Mutations at the face of a minibinder for a Populus PDZ domain

The target was the Protease Do-like PDZ domain-containing protein from Populus, and the sequence used may be one domain of it.

Target sequence: MAPTVVNVENKKGGSGSGVIIDEGRHIITCARVLEGDLEPTIITASQKRGTKASISKYDRESDFCVLKYQKNEDVDYAEVYLGDDTVKNIGQEVYIISMSATLPHVFTAAKITGYGTYGTLGFDFGNKSQPMFMVSDISIVPGCSGAPVFDARGRVLGIVTHEHLGYRVVRKFVGNDVV
Starting binder, a 74-residue minibinder: SDEEEEEELDNMLDVVDFVETPKDIERLIDMIRDRFPGNESFRRALRRLIEFLRDRGMNEDFIEIVEEVLEEAQ

Every structure and every binding effect described here was computed, not measured, and would need experiments to confirm it.

The first design carried two mutations, V15->L and R27->K. V15 sat on the binder's first helix, against the target's L38 and Y58. R27, on the second helix, lay against the target's E39 and formed a salt bridge with it. V15->L with R27->K: a better binder, by prediction. L15 kept both of V15's contacts and added the target's I55, while K27 kept the salt bridge to E39. Leucine is larger than valine and just as greasy, so it probably covered more of this nonpolar patch, though the two mutations were never separated. Both were carried forward into the working design.

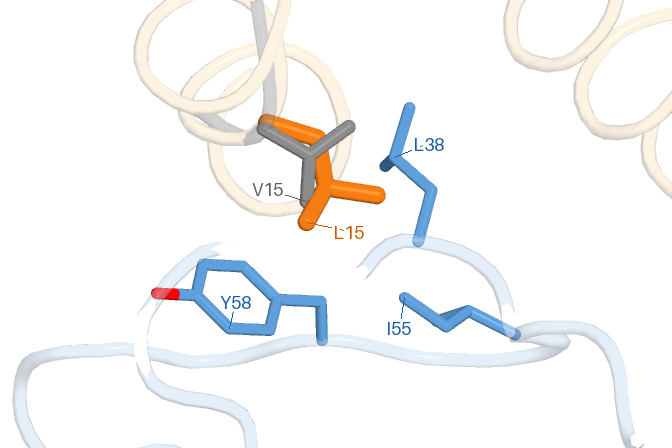
V15->L on the binder, with the old side chain in gray, the new one in orange and the target's L38, I55 and Y58 in blue. Each close-up shows one of several predicted models, with close polar atoms joined by dashes; some don't hold up in repeat predictions, and the text doesn't count them.

The next design paired F18->Y with D24->A. F18, near the end of helix 1, touched five target residues: L34, G36, D37, L38 and Y58. D24, at the start of helix 2, rested against the target's L38. Swapped into the working design, the F18->Y and D24->A change was predicted to impair binding to the target severely. Y18 kept only G36, and A24 had little more than a glancing contact with L38. Elsewhere, the binder's D14 lost Y58 and its M31 lost L38. Tyrosine's added hydroxyl is polar, which may have suited these largely greasy surroundings poorly, but D24->A could share the blame. The working design stayed as it was.

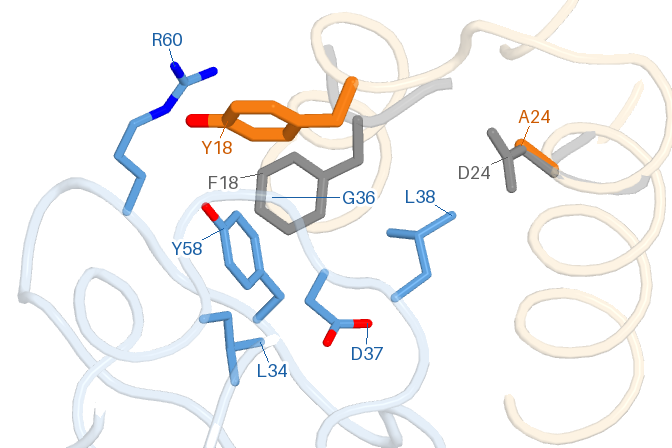
F18->Y and D24->A on the binder, with the target's L34, G36, D37, L38, Y58 and R60.

Then came I32->L, on helix 2, with E71->R, on helix 4. Neither old residue had a lasting contact with the target. Binding-wise, the I32->L, E71->R variant was predicted to be about unchanged. The new side chains did not reach the target either. Two contacts appeared elsewhere, a hydrogen bond from the binder's E4 to the target's N176 and a touch between the binder's M12 and the target's S56, with no predicted gain to show for them. Mutations this far from the interface probably had little to act on. Neither was kept.

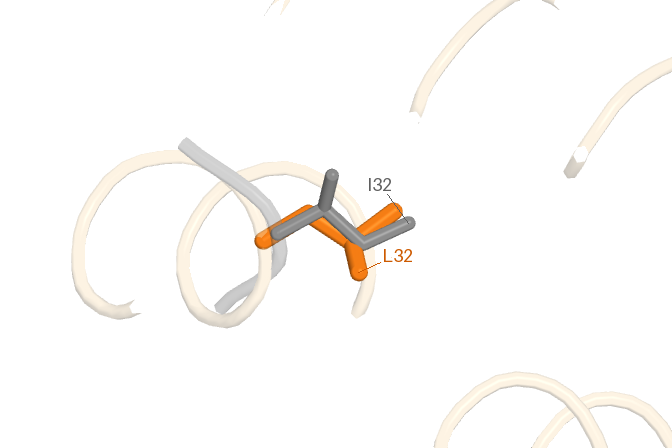
I32->L on the binder, with no target residue close enough to be drawn.

The next design changed D14->Q and E20->Y. D14, on helix 1, lay against the target's Y58 and R60. E20, in the loop after that helix, had only a slight contact with the target's K11. D14->Q with E20->Y yielded a binder predicted to grip the target far less firmly than the working design did. Yet Q14 still touched both Y58 and R60, while Y20 lost its faint hold on K11. What had gone from both positions was negative charge, facing a basic residue in each case, and that is the likeliest reason. The design was set aside.

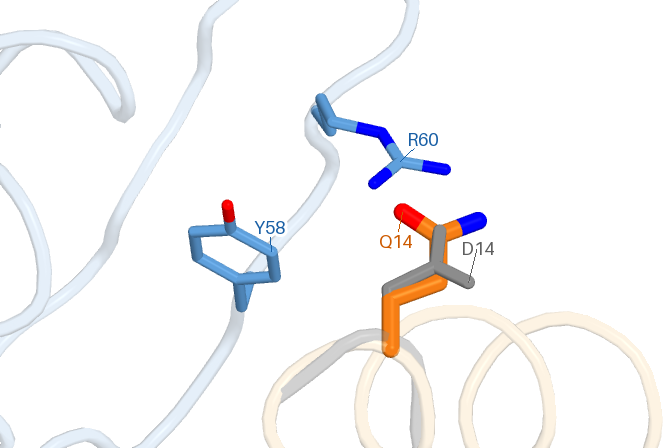
D14->Q on the binder, with the target's Y58 and R60.

Next were I25->A and M31->I, both on helix 2. I25 had no lasting contact with the target, whereas M31 touched the target's L38 and I55. I25->A with M31->I: about the same binding, by prediction. I31 held on to I55 but gave up L38, and the binder's K27 picked up a contact with L38. That exchange may have helped to keep the balance, since the nonpolar contact with I55 survived. The working design did not change.

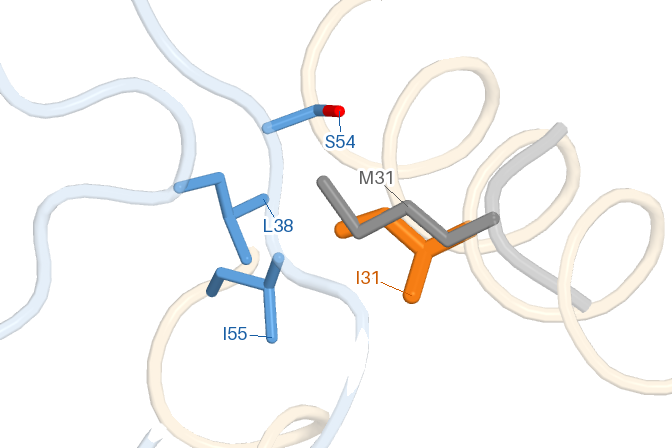
M31->I on the binder, with the target's L38, S54 and I55.

M31->I then came back with a different partner, T21->N. T21 sat in the loop between helices 1 and 2 and had no lasting contact with the target; M31 again touched L38 and I55. Swapped into the working design, the T21->N and M31->I change was predicted to improve binding to the target. The contacts don't explain it. N21 did not reach the target, I31 again kept I55 and lost L38, and the binder's E8 lost its contact with the target's K57. M31->I had made no clear difference beside I25->A, so the gain can't be pinned on it, and T21->N was never tried alone. Both mutations joined the working design.

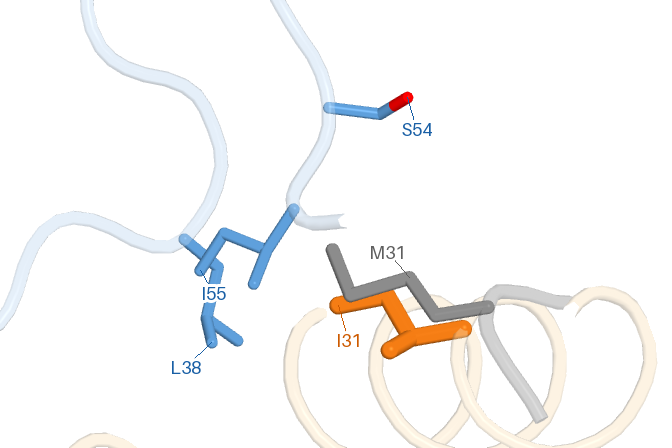
M31->I on the binder, in the design that also carried T21->N, with the target's L38, S54 and I55.

The next design returned to the end of helix 1 with D17->R and F18->L. D17 formed a salt bridge with the target's R60, and F18 had its five contacts: L34, G36, D37, L38 and Y58. Binding-wise, the D17->R, F18->L variant was predicted to be badly impaired. R17 now lay against R60, positive beside positive, where there had been an attraction. L18 kept L34, G36 and L38 but lost D37 and Y58, and K27 lost its packing against E39. New salt bridges from the binder's E20 and D24 to the target's K12 and K11 did not make up for it. The charge reversal probably hurt, but the loss of the aromatic ring came with it. The design was dropped.

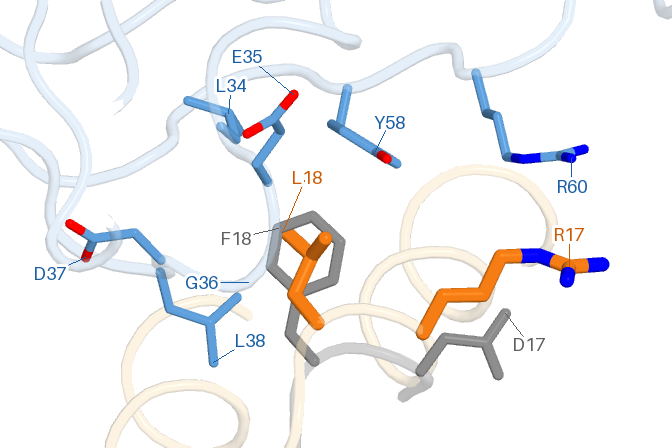
F18->L and D17->R on the binder, with the target's L34, E35, G36, D37, L38, Y58 and R60.

D30->N, on helix 2, was then combined with E72->R, on helix 4. Neither old residue had a lasting contact with the target. D30->N with E72->R yielded a binder predicted to grip the target about as firmly as the working design did. The new residues made no lasting contact either. Even a swing from negative to positive at position 72 seemed to matter little, presumably because no target residue was near enough to feel it. Neither mutation was kept.

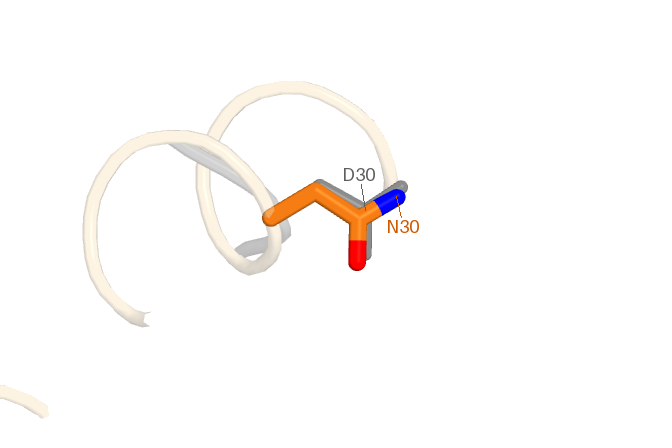
D30->N on the binder, with no target residue close enough to be drawn.

Next came N11->M and L15->F, one turn apart on helix 1. N11 lay against the target's D59, and L15 against L38, I55 and Y58. N11->M with L15->F: a much worse binder, by prediction. The model could not place either new side chain reliably, so there are no new contacts to read. Phenylalanine is bulkier than leucine and may have been too large for the space L15 had filled, but N11->M changed at the same time. The working design stood.

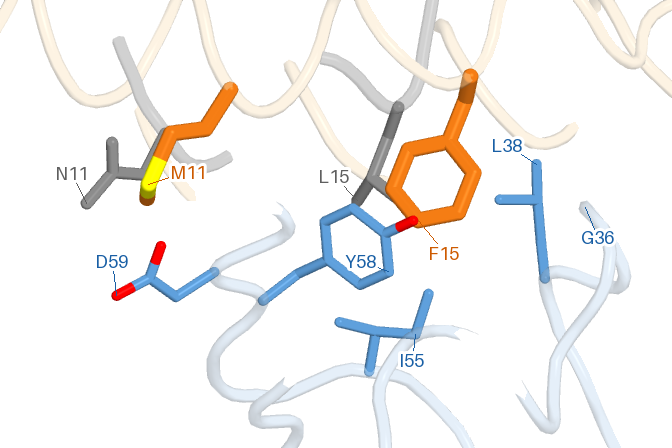
L15->F and N11->M on the binder, with the target's G36, L38, I55, Y58 and D59.

Two mutations on helix 4 followed, E64->R and E71->R. Neither glutamate had a lasting contact with the target. Swapped into the working design, the E64->R and E71->R change was predicted to leave binding to the target about where it was. Neither arginine reached the target. The binder's R56, on helix 3, no longer sat near the target's R60, which removed a pairing of like charges without any clear predicted benefit. This helix probably lay too far from the target for its charges to count for much. The mutations were not carried forward.

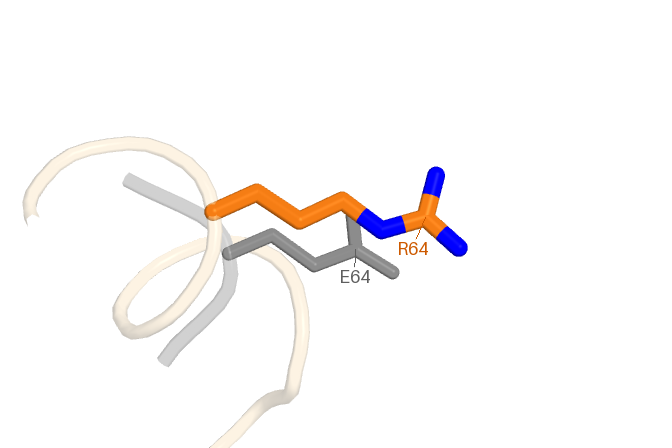
E64->R on the binder, with no target residue close enough to be drawn.

E71->R appeared again, this time with G38->S, in the loop after helix 2. Neither old residue had a lasting contact with the target. Binding-wise, the G38->S, E71->R variant was predicted to be about unchanged. S38 and R71 stayed clear of the target. The binder's E8 gained a contact with K57, and the backbone of D14 gained a hydrogen bond to R60, but these small additions came with no clear gain. The working design remained in place.

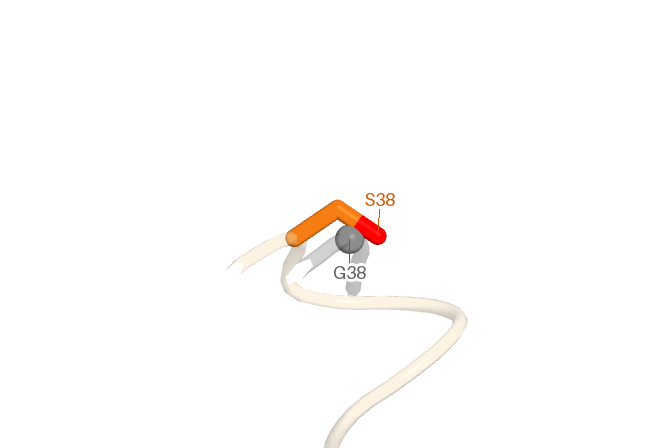
G38->S on the binder, with no target residue close enough to be drawn.

The next design carried E4->L and N11->A, both on helix 1. E4 had only a faint contact with the target's N176, and N11 lay against D59. E4->L with N11->A yielded a binder predicted to grip the target about as firmly as the working design did. L4 lost the touch on N176, A11 still rested against D59, and D14 lost its contact with Y58. Alanine is small and has no polar group on its side chain, so asparagine's amide was probably not essential here. Neither mutation was adopted.

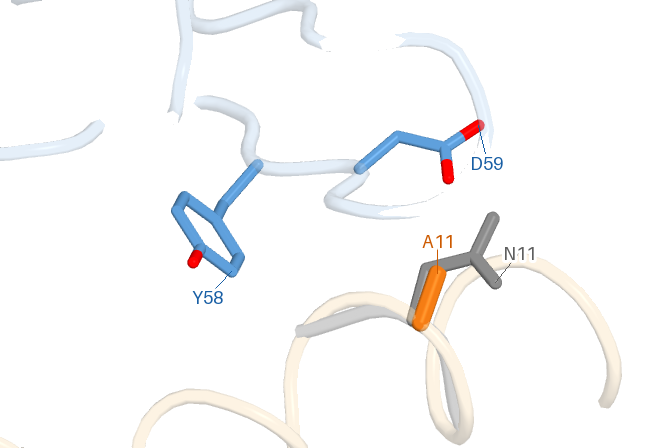
N11->A on the binder, with the target's Y58 and D59.

Then E8->Q was paired with F18->R. E8, on helix 1, had a marginal contact with the target's K57, while F18 had its usual five neighbours, L34, G36, D37, L38 and Y58. E8->Q with F18->R: a far worse binder, by prediction. Q8 kept the same marginal contact, but R18 kept only G36, and D14 lost Y58. A charged side chain is a poor replacement for an aromatic one among nonpolar residues, which probably accounts for much of the damage. The working design was unchanged.

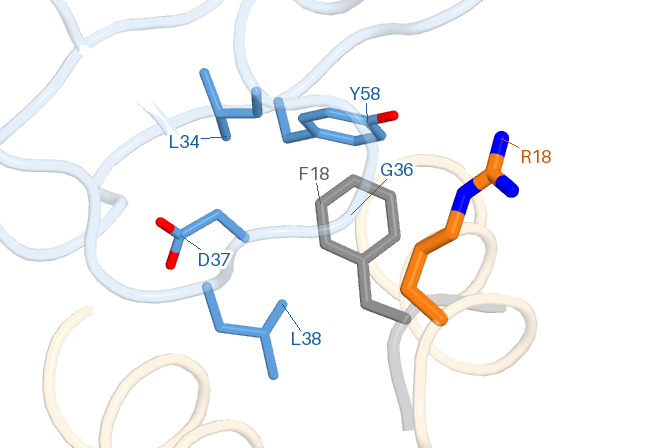
F18->R on the binder, with the target's L34, G36, D37, L38 and Y58.

The next design combined E8->A with D24->N. E8 again had its marginal contact with K57, and D24 lay against L38. Swapped into the working design, the E8->A and D24->N change was predicted to impair binding to the target severely. A8 lost K57, but N24 still touched L38, so the contacts alone don't account for so large a drop. Each mutation removed a negative charge, and that may be part of the answer. The design went no further.

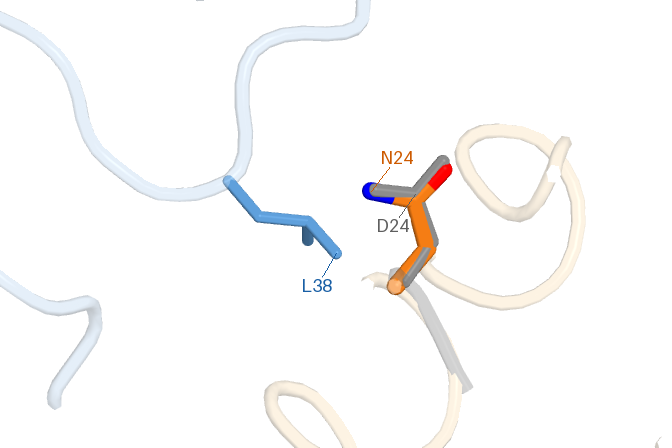
D24->N on the binder, with the target's L38.

Another design changed D14->Y and F18->Q together. D14 touched Y58 and R60 and formed a salt bridge with R60, although it also sat near the target's E61, another negative charge. F18 still had its five contacts, L34, G36, D37, L38 and Y58. Binding-wise, the D14->Y, F18->Q variant was predicted to be badly impaired. Y14 had no lasting contact with the target, and Q18 kept only G36. The pair had swapped an acid for a neutral residue and a greasy ring for a polar chain, and either loss could plausibly have hurt. The working design was left as it stood.

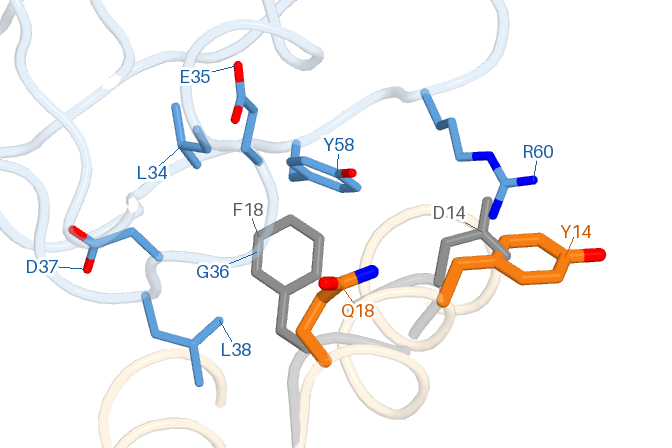
F18->Q and D14->Y on the binder, with the target's L34, E35, G36, D37, L38, Y58 and R60.

That was the last design, so the best of the series was the working design with V15->L, R27->K, T21->N and M31->I. It was predicted to bind far better than the starting binder, and its interface was modelled with confidence.

Final binder: SDEEEEEELDNMLDLVDFVENPKDIEKLIDIIRDRFPGNESFRRALRRLIEFLRDRGMNEDFIEIVEEVLEEAQ

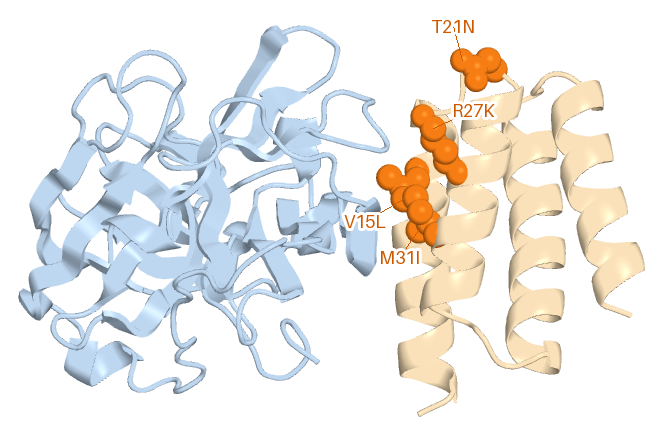
The whole final complex, with the target in pale blue, the binder in pale orange and the side chains that differ from the start as orange spheres.

What, then, does this target want from a binder? The predictions favor a greasy center with acids around it. At position 18, they favor phenylalanine, set among the target's L34, G36, D37, L38 and Y58. Tyrosine, leucine, arginine and glutamine all went with large predicted losses, though each arrived with a second mutation. At position 15, leucine looks well suited to L38, I55 and Y58; phenylalanine there, together with N11->M, did badly. At position 31, isoleucine is acceptable against I55, but its own contribution remains unclear.

Around that center, the predictions favor keeping aspartate at 14 and 17, facing the target's R60. Glutamine or tyrosine at 14 and arginine at 17 all appeared in much weaker designs, again never alone. Aspartate at 24 also looks worth keeping, since both alanine and asparagine went with large losses, even though its contact with L38 doesn't fully explain why. A basic residue at 27 suits the target's E39, and lysine kept the salt bridge that arginine had made. D34 paired with the target's K68 throughout and was never varied, so its importance is untested.

Position 11 seems more forgiving, as alanine was tolerated there. Positions 30, 32, 38, 64, 71 and 72 lie away from the target, and the changes tried there made little predicted difference. The things to avoid are polar or charged replacements for F18, positive charge facing R60, and the loss of the acids at the edge of the interface.